The starting design is a helical minibinder of 93 residues, modelled against glucose 1-dehydrogenase from the Terrabacteria group. The target sequence may be just one domain of the enzyme. All structures and outcomes here are predicted by computer, and none comes from experiment.

Target: MTRALAAEWAKYGITVNAIGPGFFDSEMTHASVNTPEFQQYVKMSCPMGRIGKEGELNPALLFLAAKESSYVTGQTIYVDGGWTSI

Starting design: SPESKEHLRFAKKLVKNIPKREIVTYVQFIAENFLDKLSDEEIIELFEALMKRLKKLFKGKPPESLKKYIYSIFKQSLSPKSAKKLEKVLKQN

The predicted pose of the binder on its target:
């Protein structure tokens, strides 16, 4: 979907990208992600051995918004502690 | 709920900071991460904020295709009754 939208909107000077988050601790997920079972799953499955924190998605949004990122379109930036690399 | 009000507040901050070039990216990010956490009324409020941001970015004349694209995304998260309210907001902006 991201690549198709990038192609569609390019003629209007609009870039289209996606951010693929891993698991993140938030007010809504806090109880679910702090169980011993989930924490062990994360340590076994995530290369960084932890879930992400709320502010750690912001740099990806800022990178894409930067004036100099104007040639970046149709891409997905994964902010997931390396989860999708394994 | 208190959780949905916090999500709305954060989503509205993102809307106020949407860059013109990455509008579609930011709208998709907001839709994927926030709309299922908001009430219909809060979704409509967020859409209103987004239409206001678009007017600012395009100096009062945002492209109709862009408004319709955003409308189609937000409509998917609403009951039919609330979708009528969303359409009304679209026509007013």
């Amino acid at each position: 979907m991201t690549r198709a939208l990038a192609a569609e909107w390019a003629k209007y000077g609009i870039t289209v990208n996606a951010i693929g988050p891993g698991f993140f601790d938030s007010e809504m997920t806090h109880a679910s992600v702090n169980t011993p079972e989930f924490q062990q799953y994360v340590k076994m499955s995530c290369p960084m051995g932890r879930i992400g924190k709320e502010g750690e998605l912001n740099p990806a949004l800022l990178f894409l918004a930067a004036k100099e990122s104007s040639y970046v379109t149709g891409q997905t930036i994964y902010v997931d502690g390396g989860w999708t690399s394994i | 709920s208190p959780e949905s009000k916090e999500h709305l507040r954060f989503a509205k901050k993102l809307v106020k900071n949407i860059p013109k070039r990455e509008i579609v990216t930011y709208v998709q990010f907001i839709a994927e991460n926030f709309l299922d956490k908001l009430s219909d009324e809060e979704i409509i409020e967020l859409f209103e904020a987004l239409m206001k941001r678009l007017k600012k970015l395009f100096k009062g004349k945002p492209p109709e295709s862009l408004k319709k694209y955003i409308y189609s995304i937000f409509k998917q998260s609403l009951s039919p009754k609330s979708a009528k309210k969303l359409e009304k907001v679209l026509k007013q902006n």

A binder loop lies along the target, where its Arg21 and Glu22 hydrogen-bond to target Thr15. In helix 2, Thr25 and Tyr26 bond to the target's backbone, while Val24 and Phe29 meet hydrophobic side chains. Leu66 and Tyr69 of helix 4 rest against target Trp9.

## Positions 22 and 29

What follows from changing the binder's glutamate 22 to valine and phenylalanine 29 to tyrosine?

Computed binding goes up, and both replacements are kept. Loop residue 22 trades hydrogen bonds with target Thr15 and Asn17 for nonpolar contact with Ala65, which may suit a small hydrophobic side chain. In helix 2, Tyr29 still touches target Ile19 and Leu61, though not Leu57. Either replacement could be responsible.

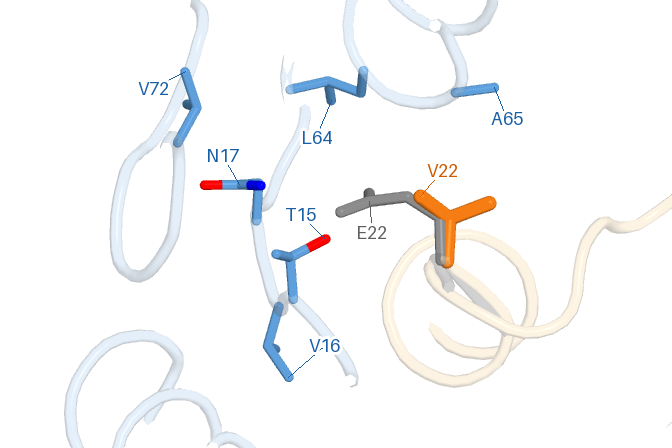
Glutamate 22 to valine near target Thr15, Asn17 and Ala65, with the old side chain gray, the new one orange and target residues blue. The close-ups each come from a single predicted structure, whose polar contacts are dashed; the description keeps to bonds found in a majority of the models.

## Positions 21, 24 and 29

How does the binder fare with arginine 21 to glutamate, valine 24 to proline and tyrosine 29 back to phenylalanine?

It scores far below the best design so far and cannot be placed reliably. Arg21 had donated hydrogen bonds to the backbone of target Leu64, Ala65 and Ala66, which glutamate cannot do. Proline may also disturb helix 2, where Val24 met target Trp9, Ile14 and Val16.

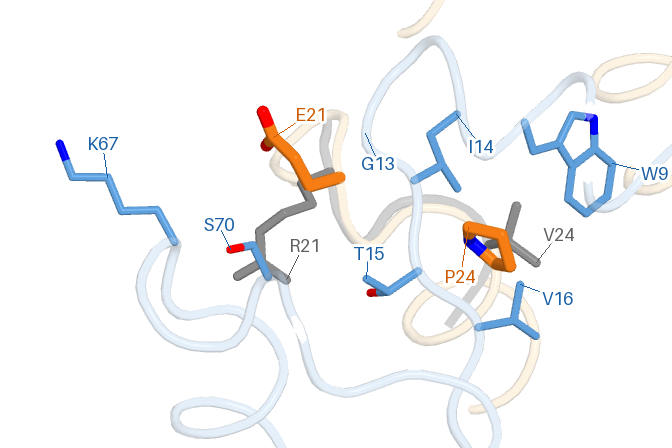
Arginine 21 to glutamate and valine 24 to proline, near target Trp9, Ile14 and Thr15.

## Positions 21, 25 and 29

What about arginine 21 to valine, threonine 25 to serine and tyrosine 29 to methionine?

The modelled interface deteriorates, and the binder shifts. Val21 holds target Thr15 through its backbone but lacks arginine's side-chain bonds. Ser25 bonds to target Leu64 instead of Thr15 and Asn17, and Met29 leaves target Ile19. The lost anchors may explain the movement.

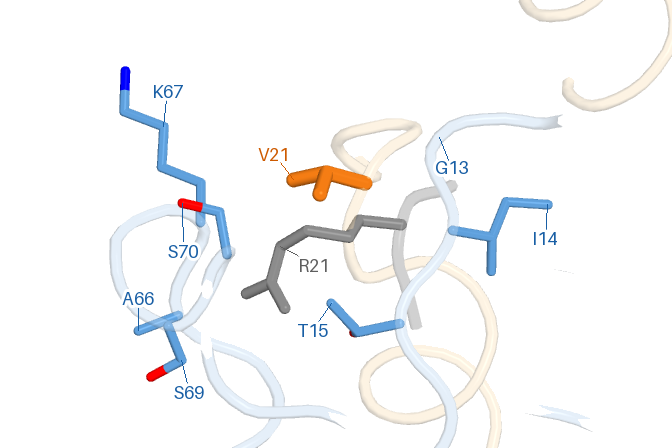
Arginine 21 to valine, beside target Thr15, Lys67 and Ser70.

## Positions 36 and 41

What is the effect of aspartate 36 to proline in helix 2 and glutamate 41 to lysine in helix 3?

Computed binding stays about level, and neither is kept. These positions have no steady contact with the target before or after.

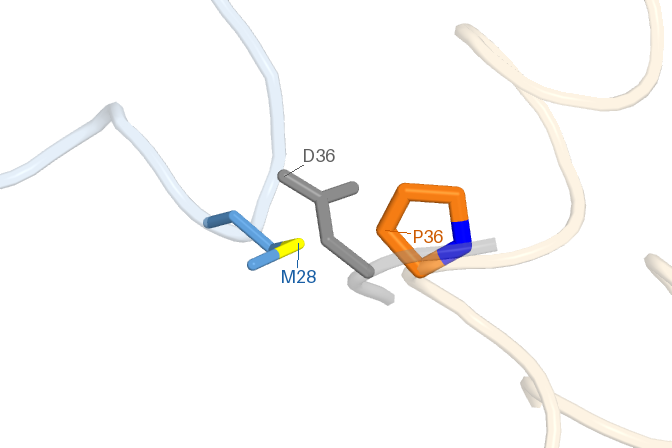
Aspartate 36 to proline, with target Met28.

## Positions 21, 22 and 49

Where does a mutant with arginine 21 to serine, valine 22 to asparagine and alanine 49 to leucine stand?

It scores far below the best design so far, with no dependable placement. Serine is probably too short to bridge target Thr15 and the backbone around Ala65 as arginine did. Asparagine puts a polar group where valine touched that alanine. Ala49, in binder helix 3, had no steady target contact.

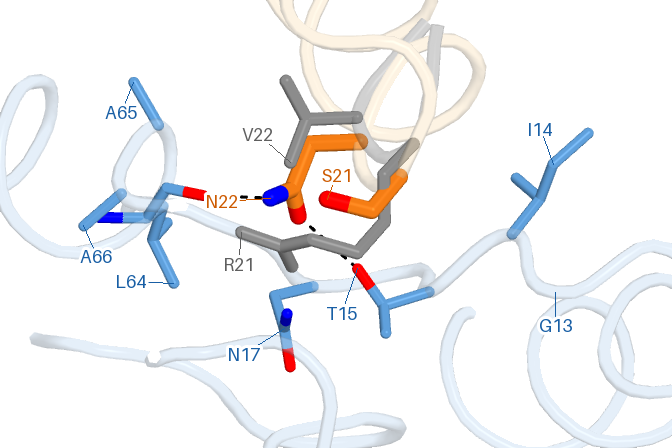
Arginine 21 to serine and valine 22 to asparagine, near target Thr15, Leu64 and Ala65.

## Positions 6 and 42

What comes of glutamate 6 to alanine in helix 1 and glutamate 42 to glutamine in helix 3?

The mutant roughly ties with the best design so far and is set aside. Both replacements remove negative charge, but neither old nor new side chains steadily engage the target.

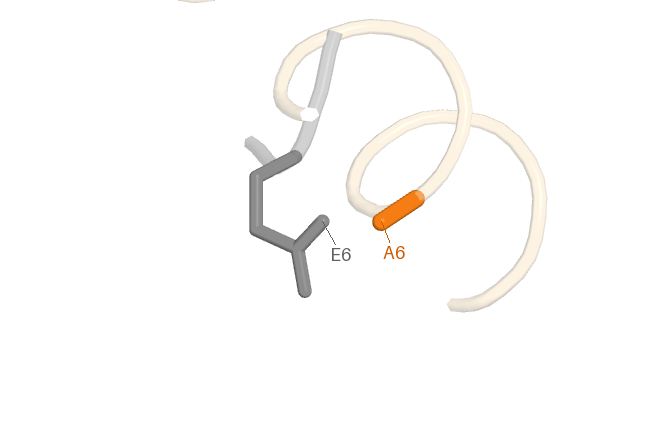
Glutamate 6 to alanine, with no target residue close enough to show.

## Positions 34, 42 and 73

How does the design respond to phenylalanine 34 to glutamate, glutamate 42 to glutamine and isoleucine 73 to valine?

The modelled interface improves, and all three carry forward. They lie in helices 2, 3 and 4, without steady target contacts before or after. Binder His7 gains a hydrogen bond to target Glu27, but contacts at the replaced positions do not explain the result.

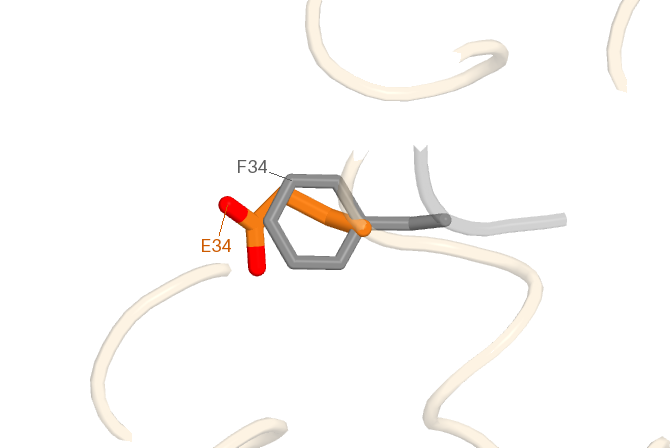
Phenylalanine 34 to glutamate, with no target residue nearby.

## Positions 21 and 25

Which way do arginine 21 to leucine and threonine 25 to glycine move the prediction?

Computed binding goes down sharply, and the binder changes position. Leu21 keeps its backbone bonds to target Thr15 but loses arginine's bonds to Leu64, Ala65 and Ala66. Gly25 only grazes the target, whereas threonine bonded to the backbone of its Thr15 and Asn17. Removing both side-chain donors is a likely cause.

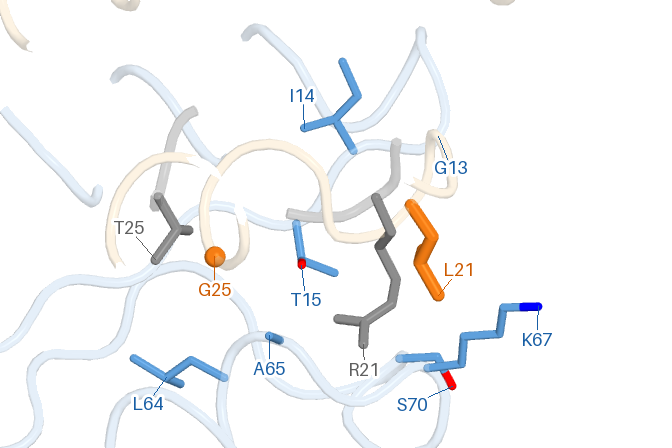
Arginine 21 to leucine and threonine 25 to glycine, near target Thr15, Leu64 and Ala65.

## Positions 18, 56 and 64

What happens with isoleucine 18 to methionine in the loop, lysine 56 to glutamate in helix 3 and glutamate 64 to lysine in helix 4?

This mutant scores above the best design so far and takes its place. None of these positions steadily touches the target in either form, so the effect may be indirect. Binder Leu14, Pro19 and Tyr69 gain contact with target Leu61, Ala65 and Trp9 respectively. Meanwhile, binder His7 loses its hydrogen bond and binder Ile23 leaves target Ile14.

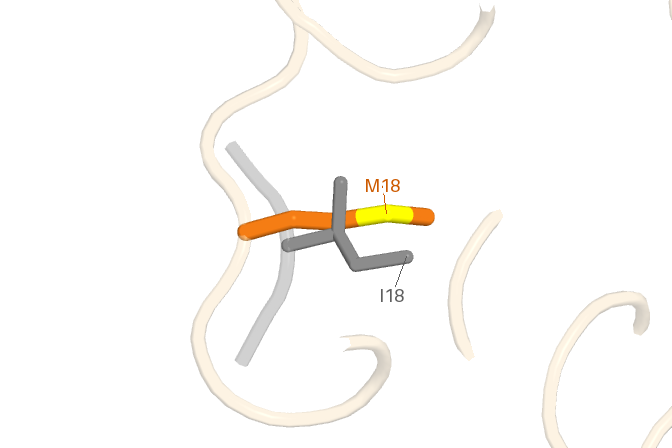
Isoleucine 18 to methionine, with no target residue in range.

## Positions 21, 24 and 32

How do arginine 21 to lysine, valine 24 to isoleucine and glutamate 32 to isoleucine work out?

Computed binding goes down. Lysine preserves the charge and the bond to target Ala66, but not those to Leu64 and Ala65. In helix 2, Ile24 keeps valine's partners, and position 32 has no steady partner either way. This suggests that charge alone cannot stand in for arginine's broad, hydrogen-bonding guanidinium group.

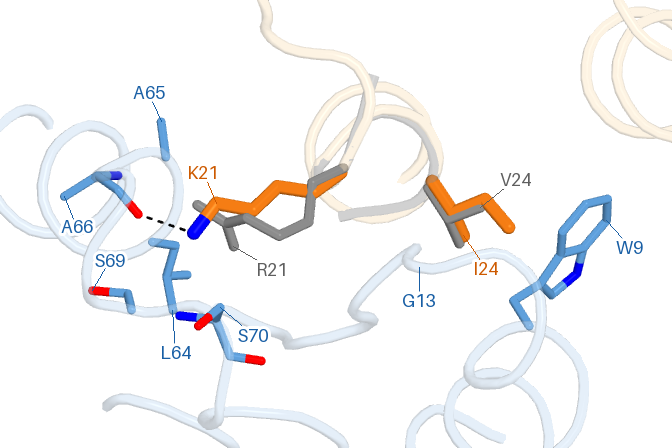
Arginine 21 to lysine and valine 24 to isoleucine, near target Trp9, Leu64, Ala65 and Ala66.

## Positions 3, 10 and 22

What results from glutamate 3 to glutamine, phenylalanine 10 to isoleucine and valine 22 to phenylalanine?

The modelled interface deteriorates greatly. In helix 1, Gln3 removes a like-charge pairing with target Glu27, but Ile10 loses phenylalanine's contact with target Asn58. Phe22 reaches target Leu64 as well as Ala65, while neighbouring binder Arg21 loses its side-chain bond to target Thr15. The bulky ring may crowd the loop, though its effect is not isolated.

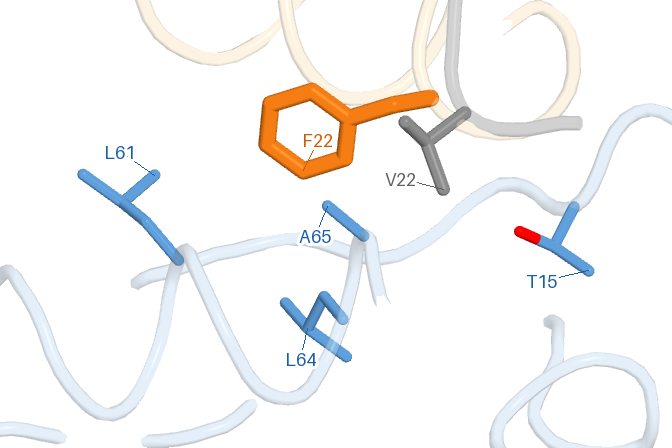
Valine 22 to phenylalanine, beside target Thr15, Leu64 and Ala65.

## Positions 25, 66 and 69

How does a binder with threonine 25 to lysine, leucine 66 to isoleucine and tyrosine 69 to serine compare?

It scores far below the best design so far, and its position becomes uncertain. Long, charged lysine probably cannot reproduce threonine's close bonds to the backbone of target Thr15 and Asn17. The other replacements alter both helix 4 residues that lay against target Trp9, which may add to the loss.

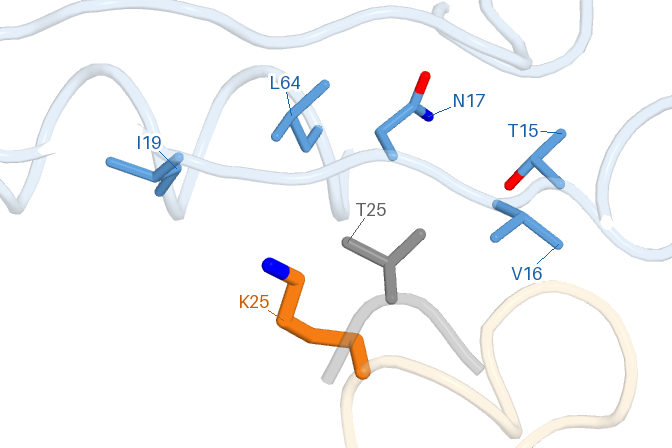
Threonine 25 to lysine, near target Thr15, Val16 and Asn17.

## Positions 25, 29 and 33

Within helix 2, what do threonine 25 to tyrosine, tyrosine 29 to lysine and asparagine 33 to histidine do?

The modelled interface deteriorates, and the binder settles differently. Tyr25 touches target Leu61 but makes none of threonine's hydrogen bonds. Lys29 abandons target Ile19, Leu57 and Leu61, a nonpolar patch that probably suits a charge poorly. His33 loses a faint contact with target Pro21. New bonds from binder Ser65 to target Glu8 and Trp9 do not compensate.

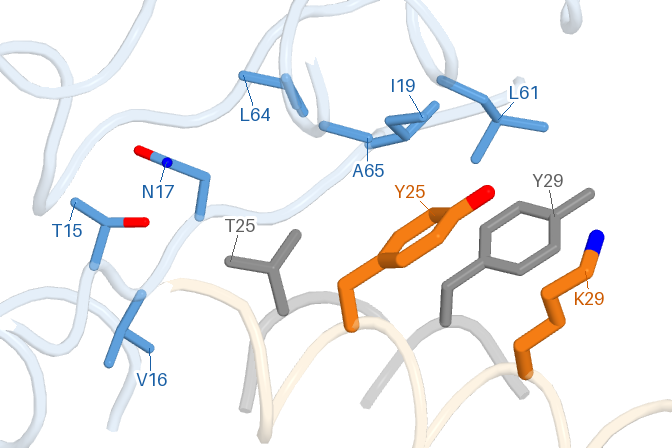
Threonine 25 to tyrosine and tyrosine 29 to lysine, near target Asn17, Ile19 and Leu61.

## Positions 24, 26 and 63

What is predicted for valine 24 to methionine, tyrosine 26 to alanine and proline 63 to methionine?

Computed binding goes down steeply. Met24 adds target Leu5 to valine's partners, and Met63, in a loop, newly reaches target Trp9 and Tyr12. However, Ala26 loses tyrosine's packing against target Leu61 and Ala65 and its bond to the Leu61 backbone. Binder Tyr69 also leaves target Trp9. These losses plausibly outweigh the gains.

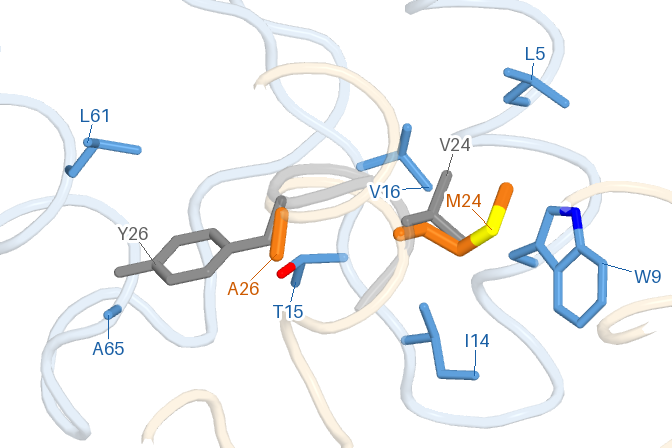
Valine 24 to methionine and tyrosine 26 to alanine, near target Leu5, Trp9, Leu61 and Ala65.

## Positions 49 and 72

Where do alanine 49 to valine in helix 3 and serine 72 to lysine in helix 4 leave the design?

Computed binding is essentially unchanged, and neither is adopted. Both sites remain without a steady target partner. Binder Tyr29 slips off target Leu57 at no evident cost.

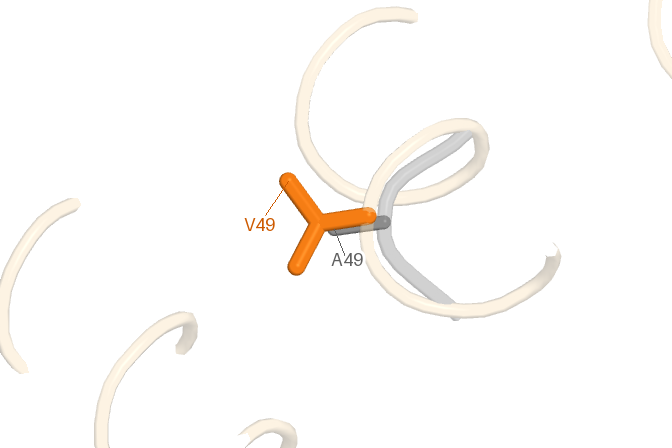
Alanine 49 to valine, with no target residue close by.

## Positions 50 and 58

In helix 3, what follows from leucine 50 to phenylalanine and phenylalanine 58 to alanine?

The mutant scores about level with the best design so far, which stands. Neither position steadily contacts the target before or after. Binder Leu66 gains target Ile14, while binder Pro19 leaves target Ala65 and binder Tyr26 loses its hold on target Leu61. The contacts do not explain why this evens out.

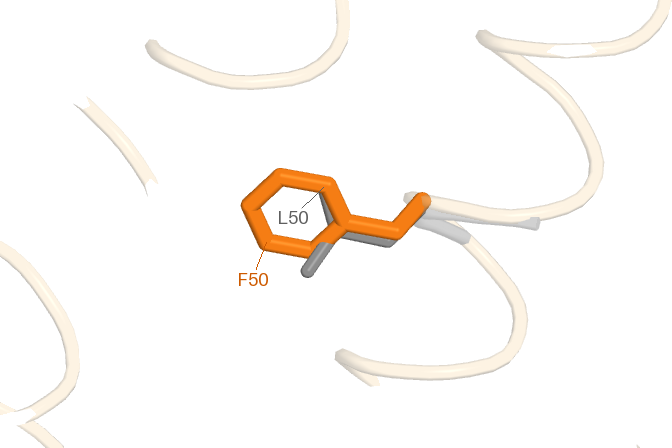
Leucine 50 to phenylalanine, with no target residue near enough to draw.

## What this target wants

The best design overall is the mutant made at positions 18, 56 and 64. Through its own and inherited replacements it carries Met18, Val22, Tyr29, Glu34, Gln42, Glu56, Lys64 and Val73. It scores far above the start, and its interface is predicted with confidence.

Final design: SPESKEHLRFAKKLVKNMPKRVIVTYVQYIAENELDKLSDEQIIELFEALMKRLKELFKGKPPKSLKKYIYSVFKQSLSPKSAKKLEKVLKQN

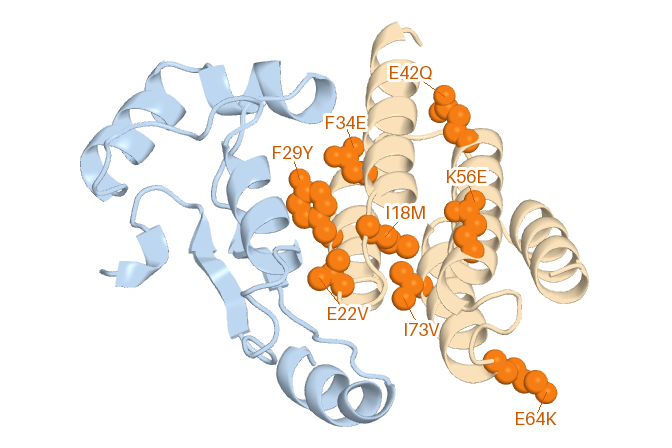
The final complex, with the target pale blue, the binder pale orange and side chains that differ from the start as orange spheres.

Because replacements always come in groups, lessons about single positions are inferences. The predictions most consistently favor binder side chains that hydrogen-bond to the target's backbone. Arginine at 21 links target Thr15 to Leu64, Ala65 and Ala66, and threonine at 25 holds target Thr15 and Asn17. Every mutant that replaces either scores lower.

Around these anchors, the predictions favor hydrophobic packing: compact valines at 22 and 24, against target Ala65 and Trp9 respectively, and tyrosine at 26 with an aromatic ring at 29, around target Leu61. Binder Leu66 and Tyr69 also cover target Trp9, and binder Phe10 and Leu14 extend the interface to target Asn58 and Leu61. Positions away from the target are more tolerant, and changing them sometimes raises computed binding.

The predictions argue against giving up arginine at 21, even for lysine, and against shrinking or enlarging residue 25. They also disfavor mutants with a polar or bulky residue at 22, proline at 24, a charge at 29, or no ring at 10, 26 or 69.